The starting design was a 92-residue helical minibinder against a DUF7674 domain-containing protein from Bacteroidota.

Target: MKQLKTWDNYDRSPNSVENSLIMSDLSEEMAKWVEEGDEIDARRLMDTIERYFHEGDLPLTSIIYTDFLVTIMEAKRETRELIKTMMGSETKKNYFKLFNFYRESDS

Starting binder: SALLELARDNVLDALEDFAEALEKRAKTDEDRRVVRIAYDLVERFEEADDDGELLVELMQLEKRARGRVGEDDRKHFLYTVARYDYVREETQ

Predicted starting complex, target first:
């Protein structure tokens, strides 16, 4: 068991625990969309992500940035392109920032 | 901010763990060169006041480390660095 210590040290406030639970729920919903092709649920999820980028505190948004958006970066190209059409403006801005960061490490 | 400092400390911790994981599996001279690069970055990151160029070097290390470290260790390192970069930009 080697990959939970960053979370344990991240933030001990109640928001830290809720952020982890939220991220787990979002990951489950995205997996269901990918497996089942349910665009209605996927659009609802992406609307929620956009709201979180607008209204969420930094502990929440930083986890979404690295755990949720990275998952999209690793998806099949077709799935990735479809999800991009569902992104709001803040989500899209952060996606491309992460994409550029991720692509530079690929050199 | 406390969040920025925590995210930076998490990078240092993740980099130290990464260097140890690379060292444990090193077999070739090239493997050992990657290990030396990683430990050099630990020292430089720990002491740096301005770590923008160091973030680029950390990402280059991750790329050179592919195939030399477990996938879970690679992903943890990559995500920890990316989170720090995000937090830095959002706290300016």
């Amino acid at each position: 068991m080697k990959q939970l210590k960053t979370w344990d040290n991240y933030d001990r406030s109640p928001n830290s625990v809720e952020n982890s639970l939220i991220m787990s729920d979002l990951s489950e919903e995205m997996a269901k969309w990918v497996e089942e092709g349910d665009e209605i649920d996927a659009r609802r999820l992406m609307d929620t992500i956009e709201r979180y980028f607008h209204e969420g505190d930094l502990p929440l948004t930083s986890i979404i940035y690295t755990d949720f958006l990275v998952t999209i970066m690793e998806a099949k190209r077709e799935t990735r392109e479809l999800i991009k059409t569902m992104m709001g403006s803040e989500t899209k801005k952060n996606y491309f920032k992460l994409f550029n960061f991720y692509r530079e490490s690929d050199s | 901010s406390a969040l920025l400092e925590l995210a930076r400390d998490n990078v240092l911790d993740a980099l130290e763990d990464f260097a140890e994981a690379l060292e444990k599996r090193a077999k070739t001279d090239e493997d050992r060169r990657v290990v030396r690069i990683a430990y050099d970055l630990v020292e430089r990151f720990e002491e740096a006041d301005d770590d923008g160029e160091l973030l680029v070097e950390l990402m280059q290390l991750e790329k050179r480390a592919r195939g030399r470290v477990g996938e879970d260790d690679r992903k943890h390192f990559l995500y920890t660095v990316a989170r720090y970069d995000y937090v830095r930009e959002e706290t300016q």

Binder helix 4 formed most of the interface. Its Y86 lay against target L58, T61, S62 and Y65, its R83 paired with target D67, and further salt bridges reached target E74 and K97. From helix 3, M59 rested on target F101, while L3 and L6 of helix 1 met target Y10. All structures and binding changes described here were computed, not measured. Each trial made substitutions in the best binder so far, called the reference, which was replaced only when a variant improved on it.

## Trial 1

With R83I+E89D, predicted affinity decreased sharply relative to the reference. In helix 4, R83 had hydrogen-bonded to target T66 and paired with D67, while E89 had paired with target K97. Isoleucine can form neither polar link and aspartate has less reach, but the variant could not be placed reliably and neither substitution was isolated.

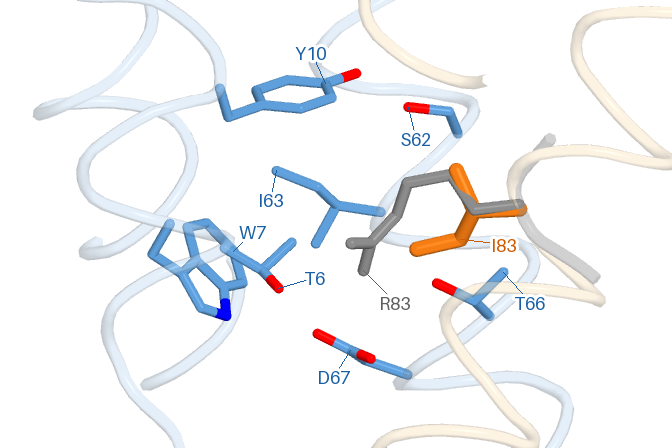
R83I overlaid on the reference pose near target T66 and D67, with the old side chain gray, the new one orange and target residues blue. Dashes in these pictures mark polar contacts in a single prediction; only those that persist from model to model count as bonds in the text.

## Trial 2

Judged against the reference, the modelled hold of H76Y was neither firmer nor looser. Neither ring made a lasting target contact from this helix 4 position.

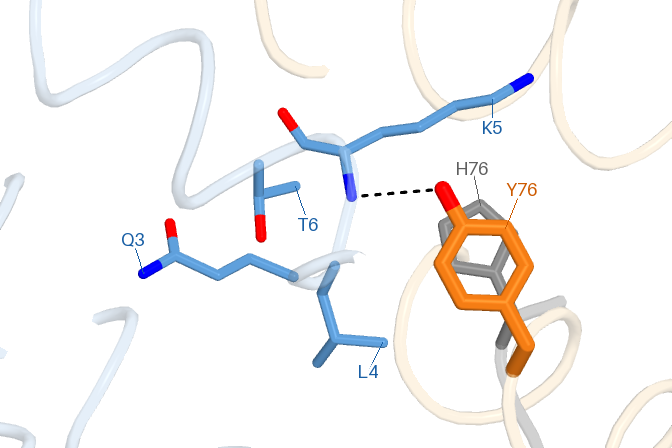
H76Y near target Q3, L4, K5 and T6.

## Trial 3

The computed affinity of D13P was on par with the reference. Neither residue engaged the target steadily from helix 1. Elsewhere, the binder gained contacts with target Y102 and S105 and lost polar links to target E74, changes that may have offset each other.

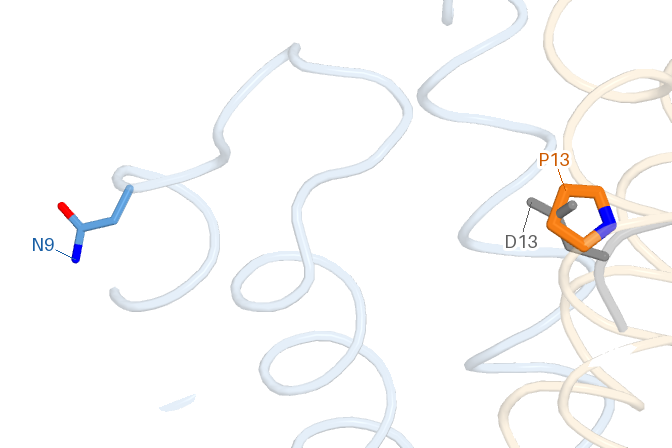
D13P near target N9.

## Trial 4

Swapping in K63S was predicted to weaken binding. K63, in helix 3, had only grazed target S105, and the variant had no dependable pose, so the contacts did not explain the loss.

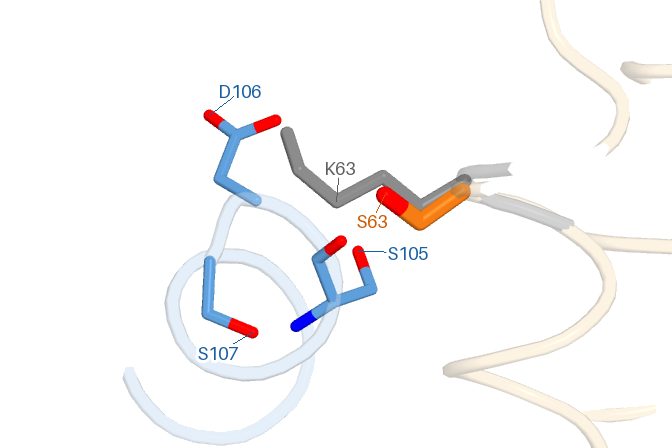
K63S overlaid on the reference pose near target S105, D106 and S107.

## Trial 5

Once K63Q+D72N was made, the binder was expected to grip more loosely than the reference. D72, in helix 4, had lacked a stable partner, and the variant's placement was uncertain. Both replacements of K63 removed a positive charge near target D106, a possible shared cause, although D72N may have contributed here.

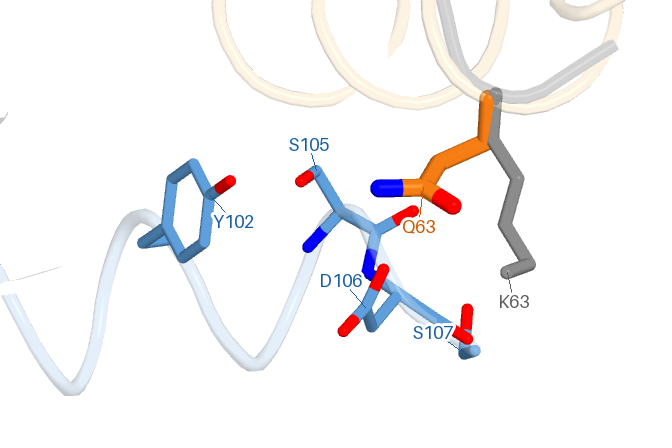
K63Q overlaid on the reference pose near target Y102, S105 and D106.

## Trial 6

With Q60R+D85E, predicted affinity increased, and the variant became the reference. In helix 3, R60 rested against target S105, where Q60 had made no persistent contact. In helix 4, E85 kept the contact with target F101 and added a hydrogen bond to Y65, plausibly through its extra methylene. The pose shifted, engaging helix 3 further with target F101 and Y102 while giving up helix 4's links to target E74 and the bridge from binder E89 to target K97. This trial alone could not apportion the gain.

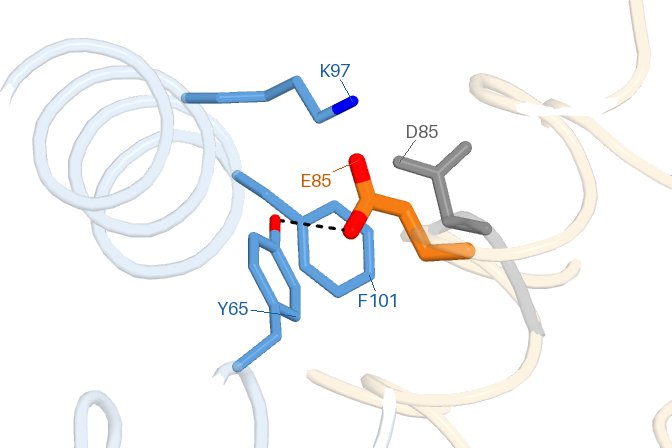
D85E near target Y65, K97 and F101.

## Trial 7

Against the new reference, the modelled hold of T91V was essentially unchanged. At the end of helix 4, threonine and the similarly sized valine both just brushed target L58.

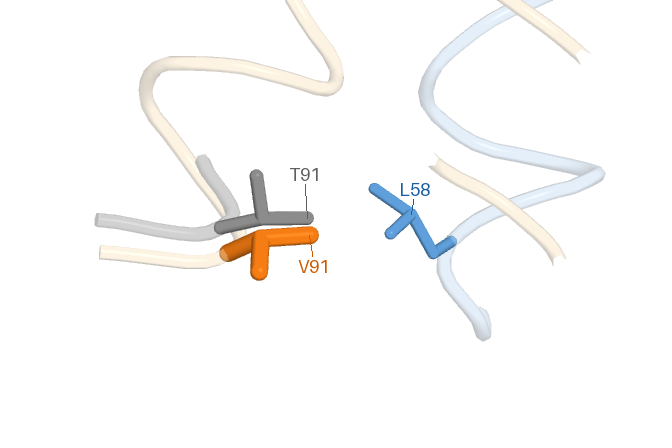
T91V near target L58.

## Trial 8

The computed affinity of the reversion E85D declined relative to the reference. Aspartate lost the hydrogen bond to target Y65 and only skimmed K97 and F101. Salt bridges to target E74 and K97 returned, but helix 3 lost packing against target F101, Y102 and S105. Because binder R60 was retained, this isolated a benefit of glutamate, probably its reach.

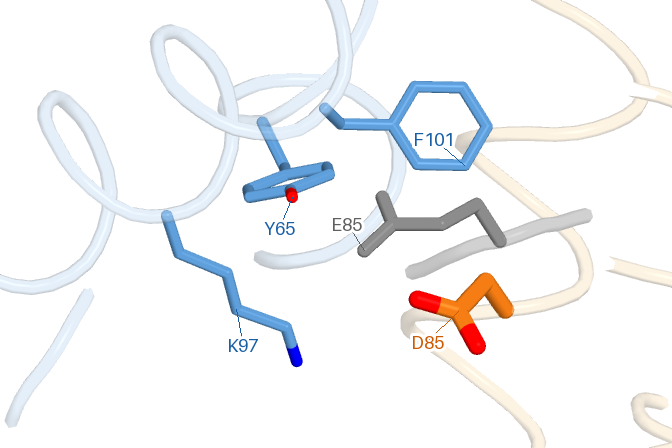
E85D near target Y65, K97 and F101.

## Trial 9

Swapping in R60Q+Y86M was predicted to leave a far weaker binder. R60 had contacted target S105, and Y86 had nestled among target L58, T61, S62 and Y65, hydrogen-bonding to T61. Methionine lacks both ring and hydroxyl, a likely cost, but no trustworthy pose emerged and the two effects were not separated.

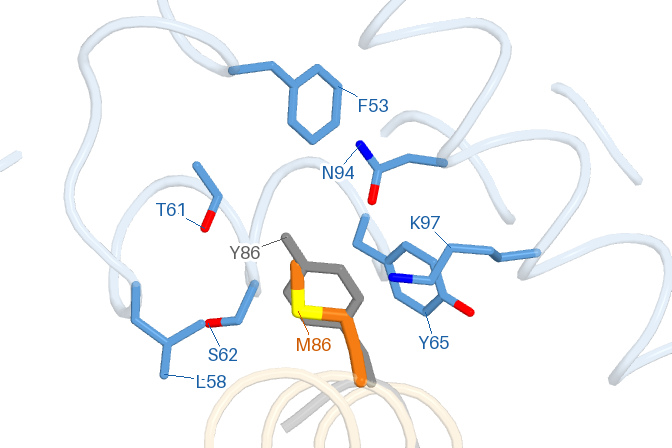
Y86M near target L58, T61, S62 and Y65.

## Trial 10

Once M59S+E85V was made, the expected grip was looser than that of the reference. M59 had lain against the rings of target F101 and Y102, which a small polar serine would cover poorly. Valine could not reproduce the hydrogen bond from E85 to target Y65. Either loss might have mattered, and the variant's pose was unresolved.

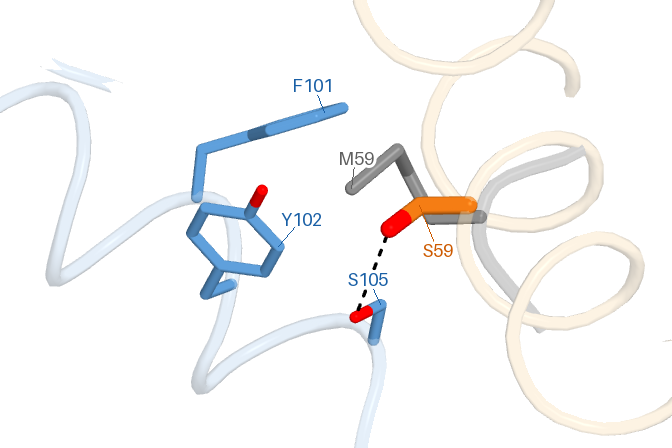
M59S near target F101, Y102 and S105.

## Trial 11

Judged against the reference, H76F had about the same modelled hold. Unlike histidine, phenylalanine leaned on target K2. Binder D73 also paired with that lysine, and binder R83 reached target T6 and I63. These added contacts brought no evident benefit, and H76 was retained.

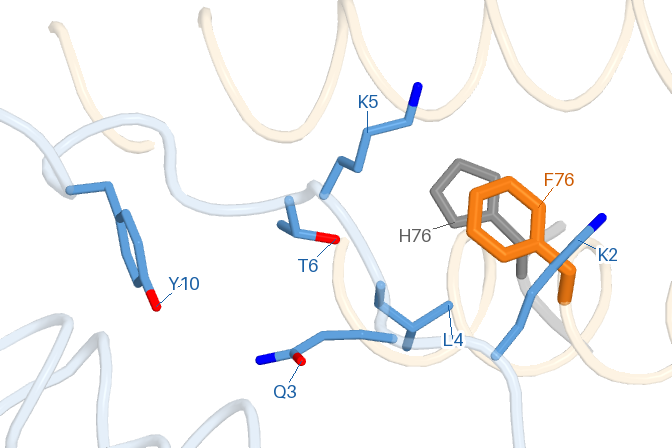
H76F near target K2, T6 and Y10.

## Trial 12

The computed affinity of E85W fell below that of the reference. Tryptophan lay across target Y65, K97 and F101 but lacked glutamate's hydrogen bond to Y65. Together with E85D, this suggested that a well-placed acceptor mattered more than bulk or charge alone.

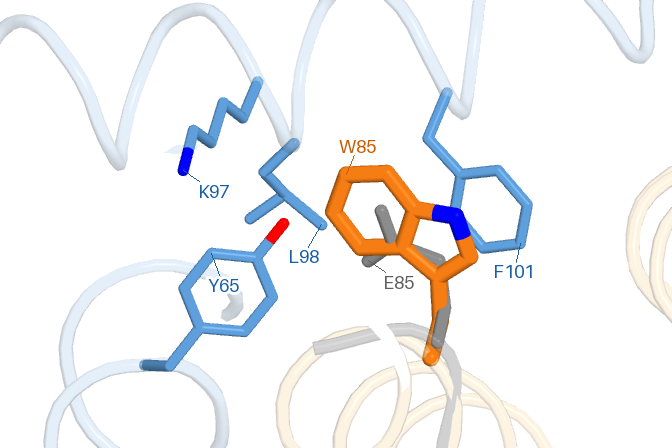
E85W near target Y65, K97, L98 and F101.

## Trial 13

Introducing N10L+R60Q was predicted to weaken binding. Position 10, in helix 1, had no consistent target contact before or after, and Q60 still met target S105 as R60 had. The contacts therefore did not account for the decline, which could have come from either substitution.

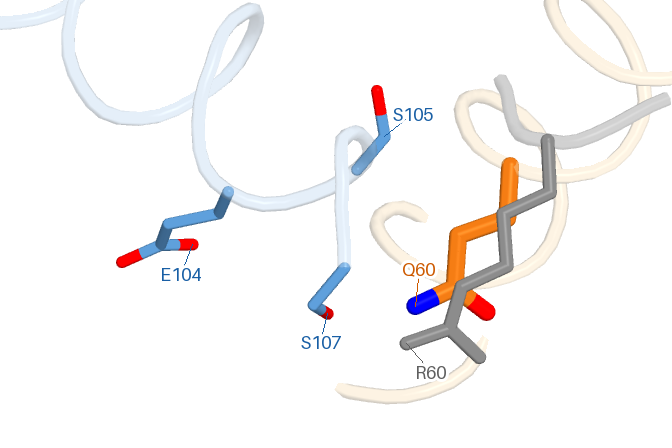
R60Q near target E104, S105 and S107.

## Trial 14

With R60Y+R83S in place, the binder was expected to grip less tightly than the reference. R60 had rested on target S105, and R83 on target S62 and T66. Serine was probably too short to replace the packing of R83, but the pose was uncertain and R60Y could also have been responsible.

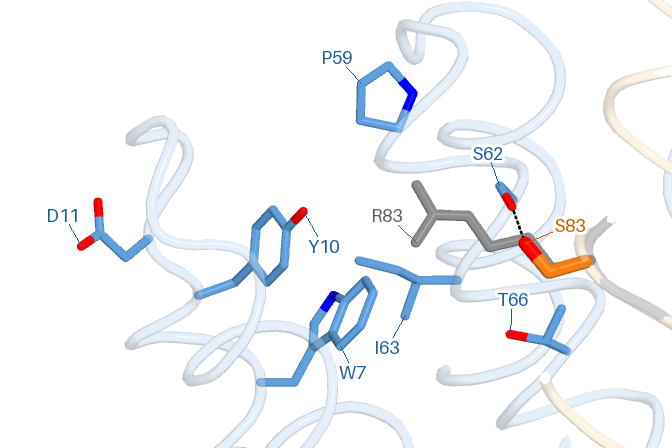
R83S near target S62, I63 and T66.

## Trial 15

With Y79K, predicted affinity increased, and the substitution was carried forward. In helix 4, tyrosine had lain against target D67 and V70. Lysine ran alongside target T66 and D67, formed a salt bridge with D67 and hydrogen-bonded to target S24. A flexible, positively charged side chain apparently suited this acidic, polar patch better than a ring.

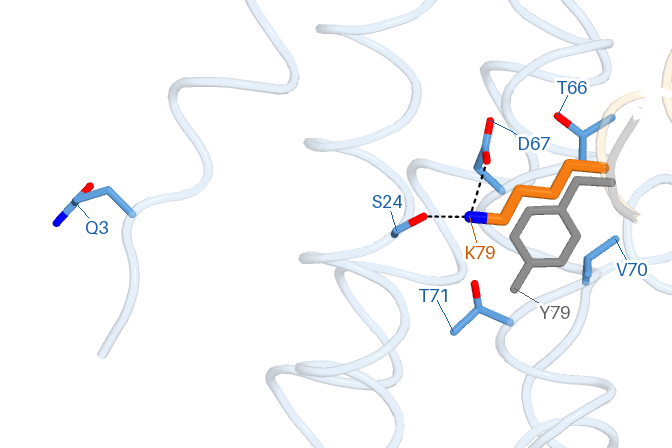
Y79K near target S24, T66, D67 and V70.

## Trial 16

Judged against the updated reference, the modelled hold of R60H+E85W was far looser. H60 did not maintain the contact with target S105, and W85 met target F101 without bonding to Y65. Binder V56 also came away from target E104. E85W alone had been unfavorable in an earlier background, so the larger loss suggested, without proving, a further cost from R60H.

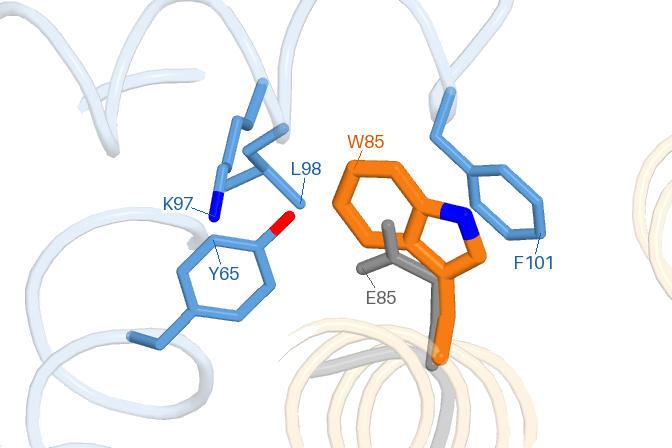
E85W beside target Y65, K97, L98 and F101.

## Trial 17

The computed affinity of A82L improved greatly, making this variant the reference. From helix 4, alanine had made only glancing contact with target Y65, T66, V70, L98 and F101. Leucine settled against target L98 and F101, probably filling a largely hydrophobic gap. Binder E62 and K63 also gained contacts with target Y102, although binder L78 parted from target V70 and binder V81 from target F101.

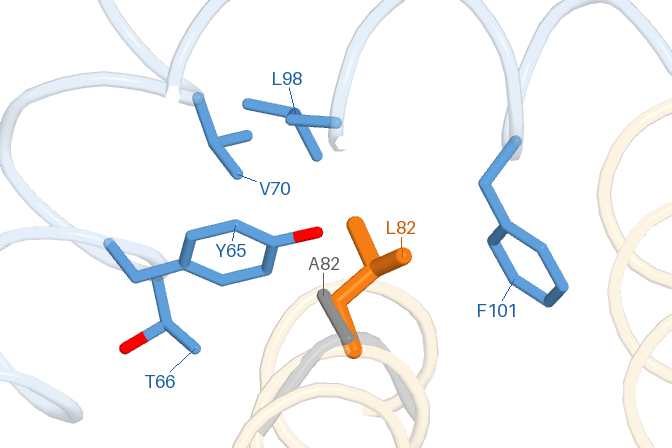
A82L near target Y65, T66, V70, L98 and F101.

## Trial 18

Swapping in L6E was predicted to leave an equally good binder, and L6 was retained. In this reference the helix 1 leucine only brushed target N15, and glutamate found no steady partner, consistent with a peripheral position.

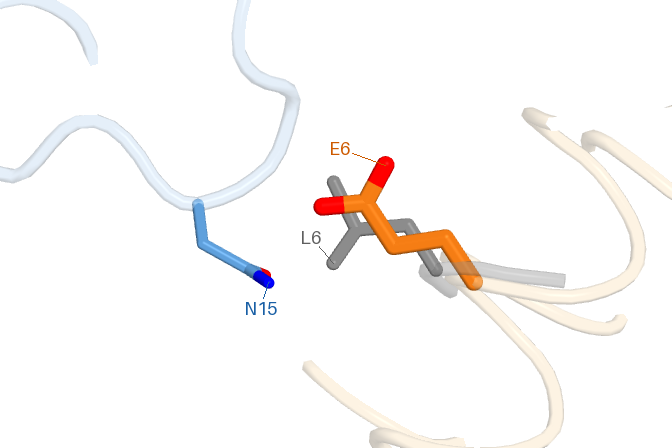
L6E near target N15.

## Trial 19

Once E62S was made, the binder was expected to grip far more loosely than the reference. In helix 3, E62 had both lain against and hydrogen-bonded to target Y102, despite sitting near the like-charged target E74. Serine kept neither interaction. Binder R66 and L78 also lost target Y102, and binder R74 lost its bridge to target E74, while binder E85 gained packing on target Y65. E62 thus appeared to support a network worth more than any repulsion it incurred.

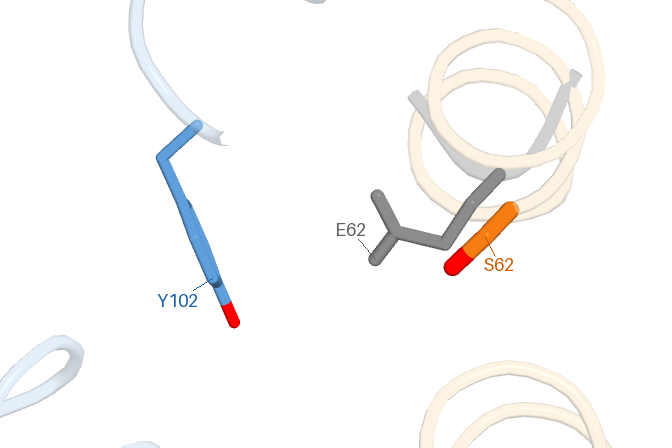
E62S near target Y102.

## Final design

The best design came from trial 17 and carried Q60R+Y79K+A82L+D85E. Its predicted binding was far better than that of the starting design, and its interface was modelled with confidence.

Final binder: SALLELARDNVLDALEDFAEALEKRAKTDEDRRVVRIAYDLVERFEEADDDGELLVELMRLEKRARGRVGEDDRKHFLKTVLRYEYVREETQ

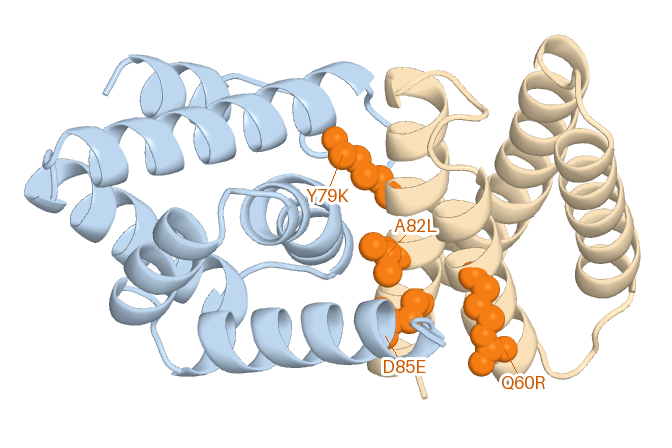
The final complex, with the target pale blue, the binder pale orange and side chains differing from the start as orange spheres.

## What the predictions favored

The predictions favored an interface carried by binder helices 3 and 4. Single substitutions supported a hydrophobic leucine at 82 against target L98 and F101, a lysine at 79 facing target D67, and glutamates at 85 and 62 long enough to hydrogen-bond to target Y65 and Y102, respectively. They also supported keeping binder K63, which paired with target D106 in the final model.

Evidence for the other anchors came only from paired substitutions. It pointed toward keeping nonpolar M59 on target F101 and Y102, long R60 on target S105, cationic R83 at target T66 and D67, and aromatic Y86 bonded to target T61.

The predictions disfavored serine at binder positions 62 and 63, and either a shorter acid or a bulky ring at 85. Substitutions at the peripheral binder positions 6, 13, 76 and 91 made little predicted difference, even when they added contacts.